Designing a minibinder against a Winkia neuii protein

The target, a peptidoglycan binding-like domain-containing protein from Winkia neuii, has this sequence: MPATAAAGPMSSSTASTSVSTISSQRVLSARGKCWGRVSKPITVGGEVWAPATRNGGSVNCYLEVDQINHNYAVRALQYSLKYGERISYVSIDGYYGPSVRRAISRTQNIYGLAADGVYGPATGSRMLWHHNFYGNGRWK

The starting binder, with three helices and 71 residues, has this one: MTAAEILKKMVKKFKKNKSKMSPKTRKAIENFIKAGEKALKNNEPVDKDEFIRVLFFLGGDFFDDDFDDDD

This is the structural model for those sequences.
């Protein structure tokens, strides 16, 4: 079920044949897919790598299943899923596979977001990010 | 990989990325590296899993080489 599970929200989503092909994360991520990472300050101090449009770019981007392309944005996400959200089965390999999708869905559920397994800024702003030396925090 | 090999990759990744870090983060990494180097020189036991976690924190991995992911 997408975050906009109602058939008639304010959006134009209508005769969707029950496919949840549109994630609120994709809609909110106007700059497209994340392909790099940026140093992002967090609430416990210091900064962490976060997915971004490009190296040094905007966090306003999405990630979804892609087992073909290695992606440093995915590596940044995986690190904090593993150590920040403490999801031990996540590997830091740069591929957004089923385990990452499952971890993101779990994280989304915990924070009351639509649990569609698609990472975007709404998920990123709610999840815990791990600084190895200062602990877990959220984006500032 | 050995702890020494992981530490070497950690140092390389740190040097590449330190300009994107706050002074406090840089100092924490410097202290960690210095302590790791001392422990290895003195044949003291080290936590290899911790070394790996710091390497990944820096944005590295075991197969990452000189390929630059910087903008």
């Amino acid at each position: 079920m997408p975050a906009t599970a109602a058939a008639g929200p304010m959006s134009s989503s209508t005769a969707s044949t029950s496919v949840s092909t549109i994630s609120s994360q994709r809609v909110l991520s106007a700059r497209g897919k994340c392909w790099g990472r940026v140093s992002k300050p967090i609430t416990v101090g210091g900064e962490v790598w976060a997915p971004a449009t490009r190296n040094g770019g905007s966090v306003n981007c999405y990630l979804e299943v892609d087992q073909i392309n290695h992606n440093y944005a995915v590596r940044a996400l995986q690190y904090s899923l593993k150590y920040g959200e403490r999801i031990s089965y996540v590997s830091i390999d740069g591929y957004y596979g089923p385990s990452v999708r499952r971890a993101i869905s779990r994280t989304q559920n915990i924070y009351g977001l639509a649990a569609d397994g698609v990472y975007g800024p709404a998920t990123g702003s709610r999840m815990l990010w791990h600084h190895n030396f200062y602990g877990n925090g959220r984006w500032k | 990989m050995t702890a020494a090999e992981i530490l070497k990759k950690m140092v390389k990744k740190f040097k590449k990325n330190k300009s994107k870090m706050s002074p406090k983060t840089r100092k924490a990494i410097e202290n960690f590296i210095k302590a790791g180097e001392k422990a290895l020189k003195n044949n003291e036991p080290v936590d290899k899993d911790e070394f790996i976690r710091v390497l990944f924190f820096l944005g590295g991995d075991f197969f990452d080489d000189d390929f630059d992911d910087d903008d």

The site spans target strands carrying R37, S39, E47, W49, H130, H131 and Y134, a loop carrying N132 and F133, and helical residues Y72, R75, Y79 and Y83. The binder's first helix lies by W49, its second by F133 and Y134, and its third reaches Y79 and Y83. None of these binders has been made or assayed, so every structure and binding effect is a prediction. Each variant is built from, and compared with, the best design so far.

1. What does K20L do in the binder's first helix? Computed binding goes up. The lysine offers only a backbone hydrogen bond to target S39. Leucine keeps that bond and also packs against target W49, so the gain probably comes from placing a nonpolar side chain on the tryptophan ring. K20L is carried forward.

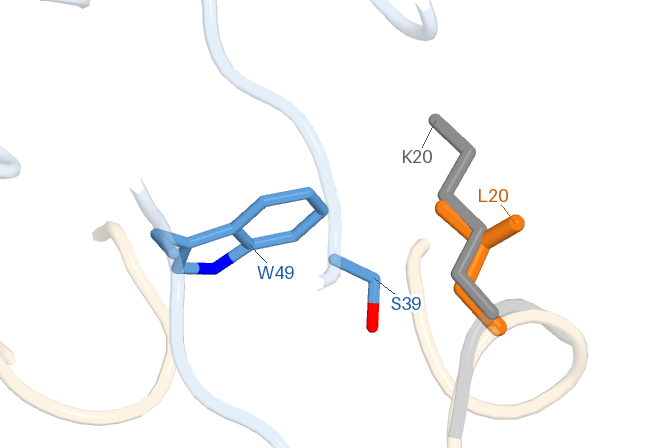
K20L beside target S39 and W49, with the old side chain gray, the new one orange and target residues blue. In every panel, a dashed line is a polar contact in that particular model; the description keeps to bonds found in a majority of the models.

2. How does A28V fare in the second helix? It ranks worse, and alanine stays. Both side chains rest on target F133, so the contacts do not explain the drop. One possibility is that valine, which branches right beside the backbone, sits less comfortably in a helix.

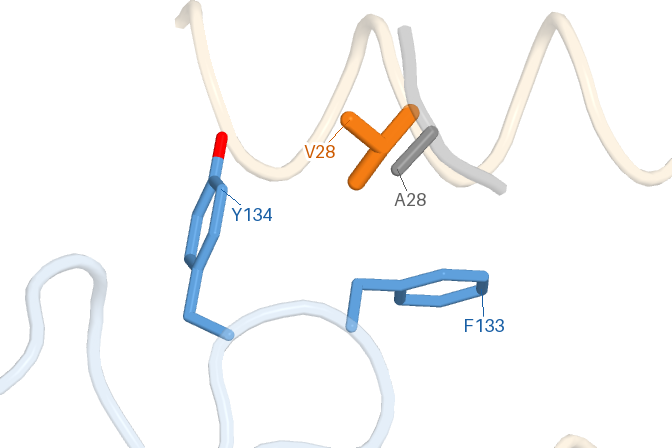
A28V with target F133 and Y134.

3. What happens with I29F+R53Q+F57N, spread over the second and third helices? The combination is predicted to be severely damaging and is dropped. Beforehand, binder I29 touches target F133, binder R53 lies against target Y83 and hydrogen-bonds to N132, and binder F57 nestles among target Y79, H131, N132 and F133. The variant has no reliable bound arrangement, and the blame cannot be assigned to any one replacement.

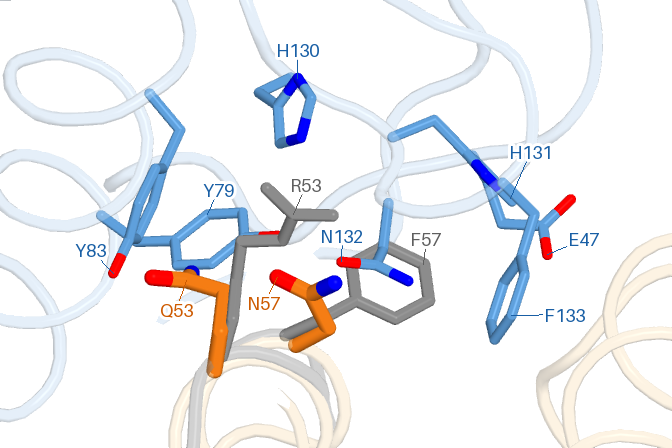
F57N and R53Q laid onto the earlier design's pose, with target residues including Y79, Y83, N132 and F133.

4. And F57W alone, in the third helix? It ranks far worse, so phenylalanine remains. Tryptophan is also aromatic, but its double ring is larger, and it may not fit the space between target Y79 and the H131 to F133 stretch. That is only an inference, since the variant cannot be placed on the target with confidence.

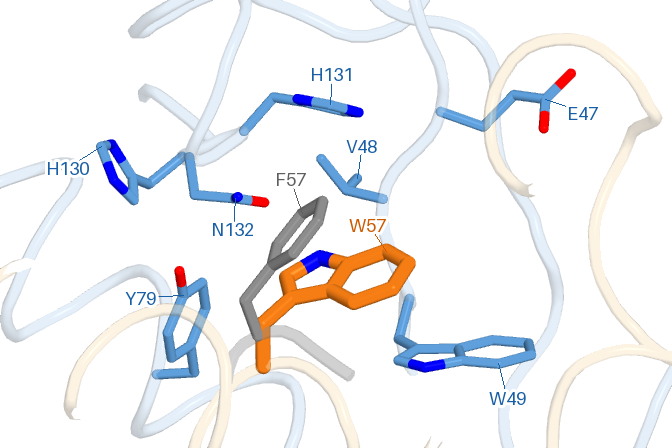
F57W with target residues including W49, Y79, H131 and N132.

5. What comes of L20Y+K24S+R53G, one replacement in each helix? Computed binding falls sharply, and none is kept. The set removes the leucine on target W49, the lysine lying along target Y134 and the arginine that reaches target Y83 and N132. Glycine also tends to loosen a helix. Any of these could matter, but no trustworthy complex emerges to separate them.

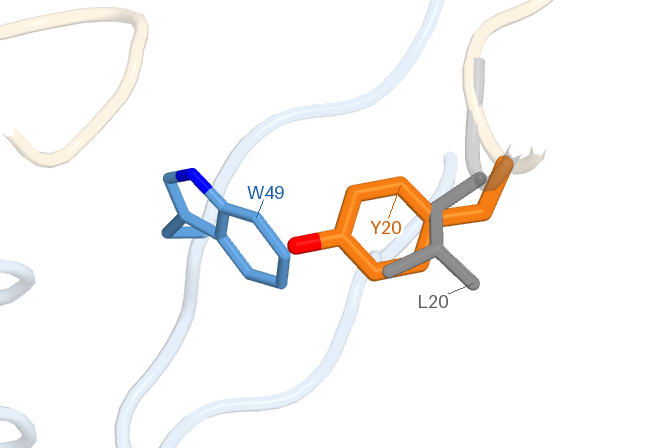
L20Y laid onto the earlier design's pose, beside target W49.

6. How about K24R+I29T in the second helix, together with D71Q at the binder's C-terminus? This variant outperforms the best design so far in silico, and all three replacements are carried forward. Arginine keeps the lysine's packing and backbone hydrogen bond with target Y134. Threonine only grazes target F133, where isoleucine packed, and position 71 has no lasting contact before or after. The contacts do not explain the gain, and no single replacement can claim it.

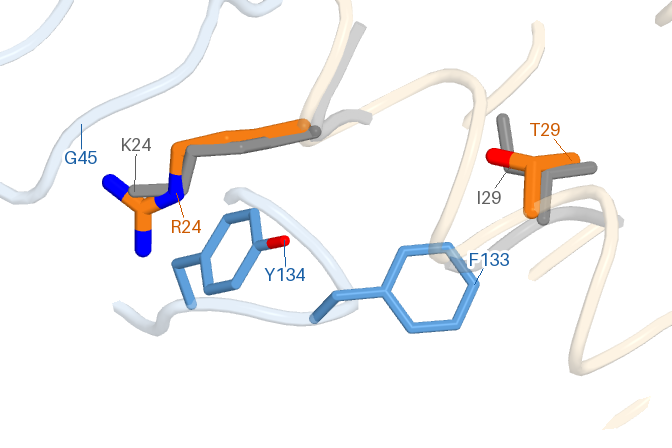
K24R and I29T with target G45, F133 and Y134.

7. What if F57G strips away that side chain entirely? The change is predicted to be tolerated, with about the same ranking, and is not adopted. Glycine merely brushes target W49, Y79 and N132. Meanwhile binder R53 trades its hydrogen bond to target N132 for bonds to that residue's backbone, to H130 and, through its own backbone, to Y79. Binder L20 loses its bond to target S39. The arginine's new bonds may make up for the missing ring.

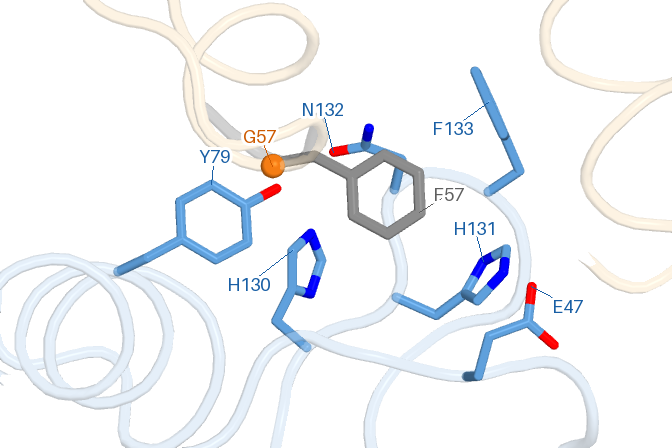
F57G with target residues including Y79, H131, N132 and F133.

8. What is the effect of R53K in the third helix? It is predicted to be advantageous. Arginine packs against target Y83 and hydrogen-bonds to N132. Lysine holds on to Y83 but turns to target H130, both packing against it and hydrogen-bonding with it. The positive charge is unchanged, so the benefit plausibly lies in how the slimmer side chain fits beside the histidine. R53K joins the best design so far.

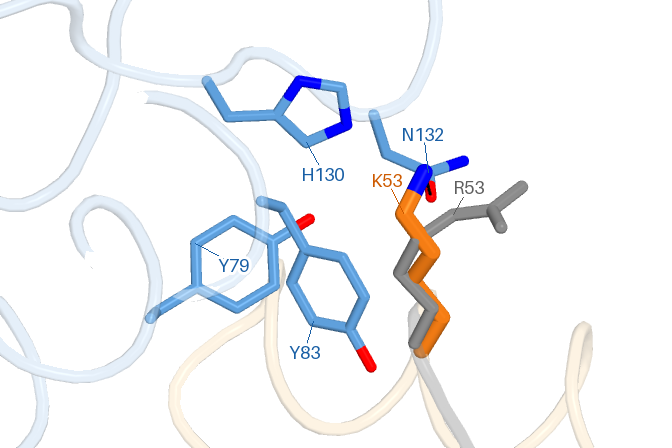
R53K with target Y79, Y83, H130 and N132.

9. Does Q71N, at the end of the tail, make a difference? Computed binding is essentially unchanged, and glutamine stays. In the best design so far, it has only glancing contacts with target W35, G36, N55 and Y72. The shorter asparagine skims N55 alone, which suggests that those light touches contribute little.

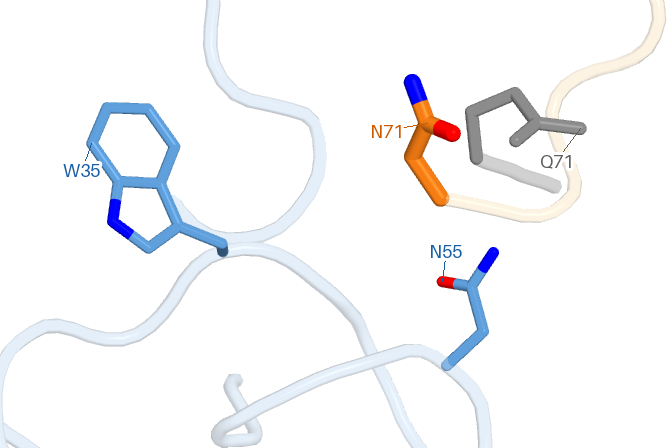
Q71N with target W35 and N55.

10. What about S22P, in the loop between the first two helices? The variant underperforms badly in silico and is discarded. Serine hydrogen-bonds to target E47 through both its backbone and its side chain. Proline has neither a backbone NH nor a hydroxyl to offer the glutamate, and it restricts the loop's shape. These are likely reasons for the loss, although no dependable bound structure is available to confirm them.

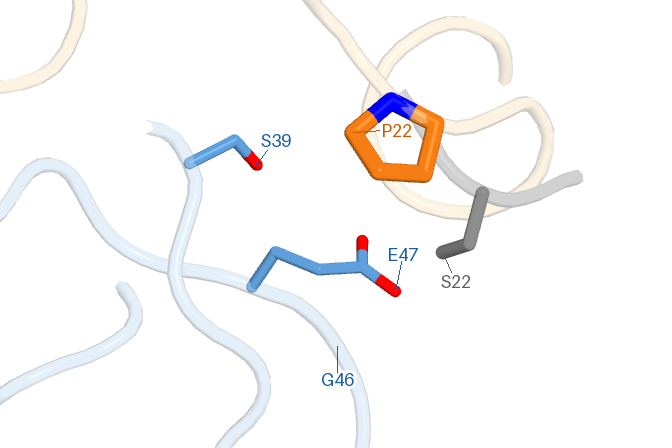
S22P with target S39, G46 and E47.

11. Where does F57L land? It ranks far worse and is set aside, with no convincing placement on the target. Branched leucine may fit poorly where the flat ring meets target Y79, H131, N132 and F133. Lost packing cannot be the whole explanation, because glycine is tolerated here, though that variant has arginine at binder position 53 and this one has lysine.

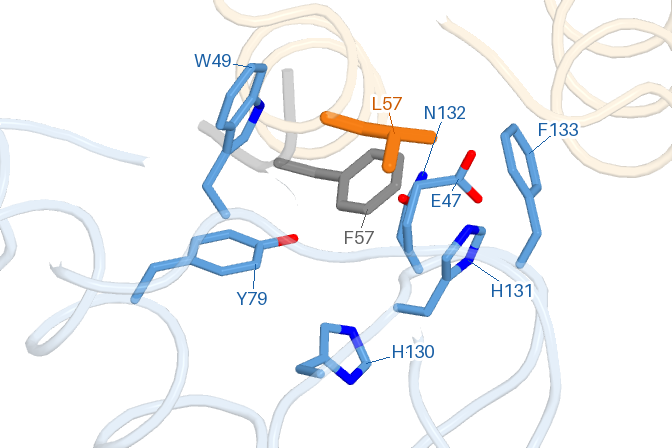
F57L with target residues including Y79, H131, N132 and F133.

12. And F57Y, which adds a hydroxyl to the ring? It is predicted to be tolerated, with no clear gain, so phenylalanine is retained. Tyrosine still packs against target Y79, H131 and N132, though no longer F133, and it hydrogen-bonds to H131 and the backbone of E47. Binder D64 also settles against target Y72. The new bonds may only repay the lost packing and the cost of taking a hydroxyl out of water.

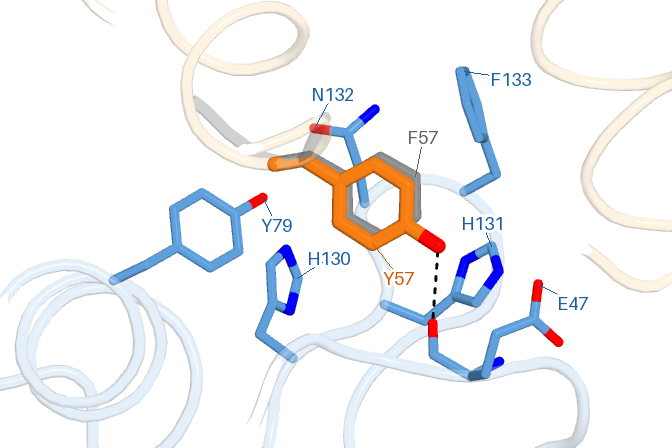
F57Y with target residues including E47, Y79, H131 and N132.

13. What does T29L do in the second helix? The ranking stays about level, and threonine is kept. Leucine packs properly against target F133, which threonine hardly reaches, but binder K53 loses its packing on target H130. The two effects may cancel, or close contact from position 29 may simply matter little.

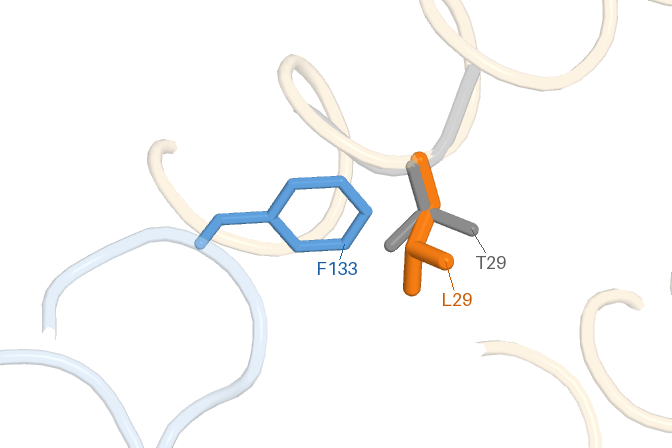
T29L beside target F133.

14. How does its neighbor respond to A28L? This is predicted to be neutral, and alanine stays. Leucine reaches target Y134 as well as F133, but binder R24 loses its backbone bond to Y134 and binder V54 loses contact with F133. The extra bulk seems to exchange one set of contacts for another. Since leucine is tolerated, valine's earlier drop probably reflects shape more than size.

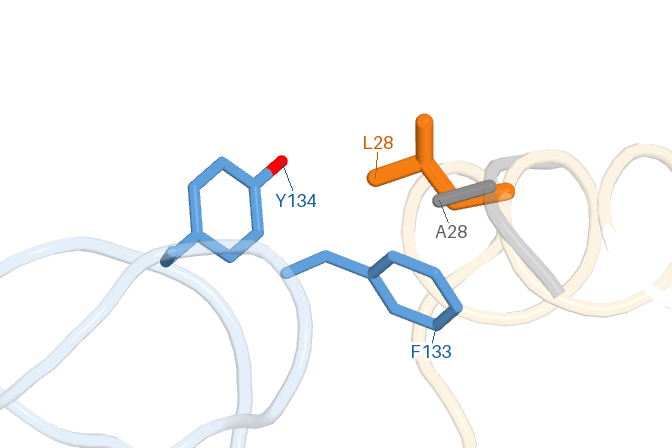
A28L with target F133 and Y134.

15. What happens when S22R puts a long, positive side chain in the loop? Computed binding goes down steeply, and serine remains. Arginine keeps the backbone hydrogen bond to target E47 and lies against P41 and E47, but it forms no salt bridge and the side-chain hydrogen bond disappears. Taken with the proline result, this suggests that the small hydroxyl suits the spot, and that an opposite charge nearby is no substitute.

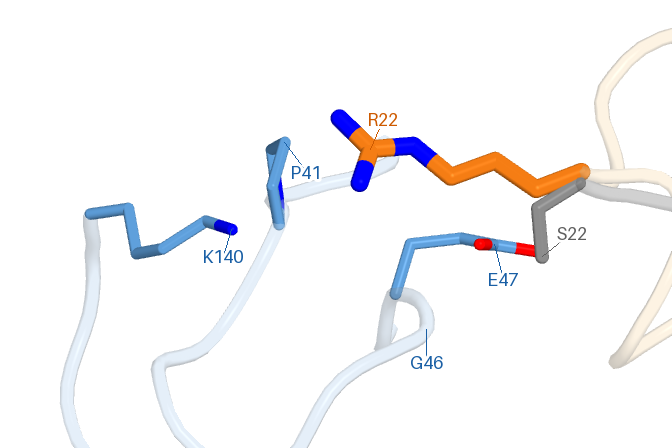
S22R with target P41, G46, E47 and K140.

16. What of L20K+G60D+Q71Y, in the first helix and the tail? The set ranks worse and is not kept. The restored lysine gives up leucine's packing on target W49. Aspartate grazes target R37 and Y72 where glycine grazed R75, and tyrosine finds no stable partner. Binder N17 also leaves W49, binder G59 loses its backbone bond to target R37, and binder K13 moves away from that like charge, while binder A28 gains target Y134. Weaker W49 contact agrees with the first variant, but all three replacements may contribute.

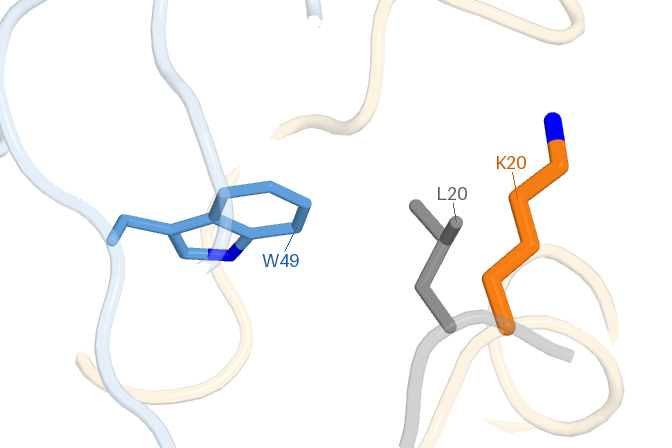
L20K beside target W49.

17. How does F57E fare, with a negative charge in place of the ring? It is predicted to be damaging, and phenylalanine stays. Glutamate packs against target Y79, H131 and N132 but not F133. It hydrogen-bonds to Y79, to the backbone of N132 and, through its own backbone, to W49. Binder E50 gains target N132 and binder K53 gains Y79, while binder N17 leaves W49, binder R24 loses its bond to target Y134, and binder K13 leaves target R37. The new bonds perhaps fail to offset these shifts and the cost of enclosing a charge.

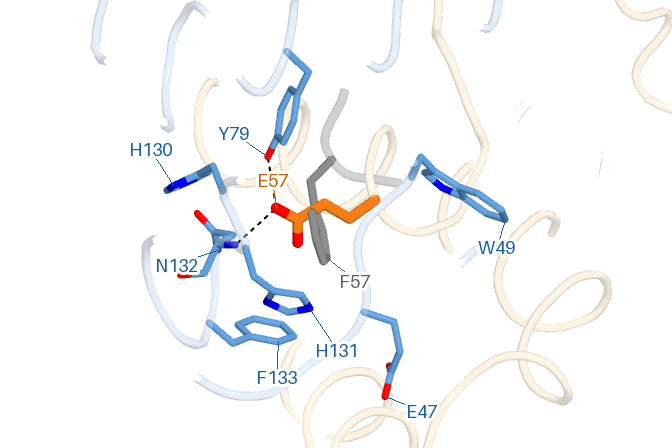
F57E with target residues including W49, Y79, H131 and N132.

The best design overall is the eighth variant, which carries K20L+K24R+I29T+R53K+D71Q. It ranks far better than the start, and its interface is predicted with confidence. Its sequence is: MTAAEILKKMVKKFKKNKSLMSPRTRKATENFIKAGEKALKNNEPVDKDEFIKVLFFLGGDFFDDDFDDDQ

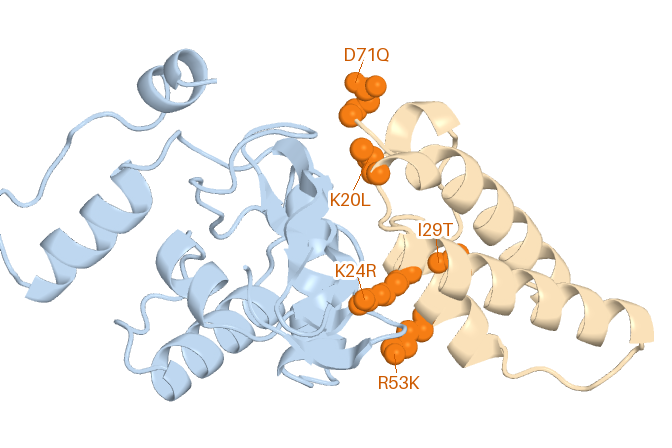
The final complex, with the target pale blue, the binder pale orange and side chains that differ from the start as orange spheres.

So what does this target want from a binder? The predictions favor leucine at binder position 20 against target W49, serine at 22 hydrogen-bonding to target E47, and lysine at 53 against target Y83 and H130. At 57 they favor phenylalanine or tyrosine beside target Y79, H131 and N132, although glycine is tolerated alongside binder R53. Near target F133, alanine or leucine serves at 28, and threonine or leucine at 29. Arginine at 24 lies along target Y134, but its contribution is never isolated.

Other binder contacts help form the modelled interface without being varied: N17 with target W49, T25 with E47 and H131, F32 and V54 with F133, F56 with Y79 and I92, the L58 and G59 backbones with W49 and R37, and D61 in a salt bridge with R75. The predictions argue against proline or arginine at 22, valine at 28, and tryptophan, leucine or glutamate at 57. They favor side chains that add a well-fitting contact while leaving the rest of the interface in place.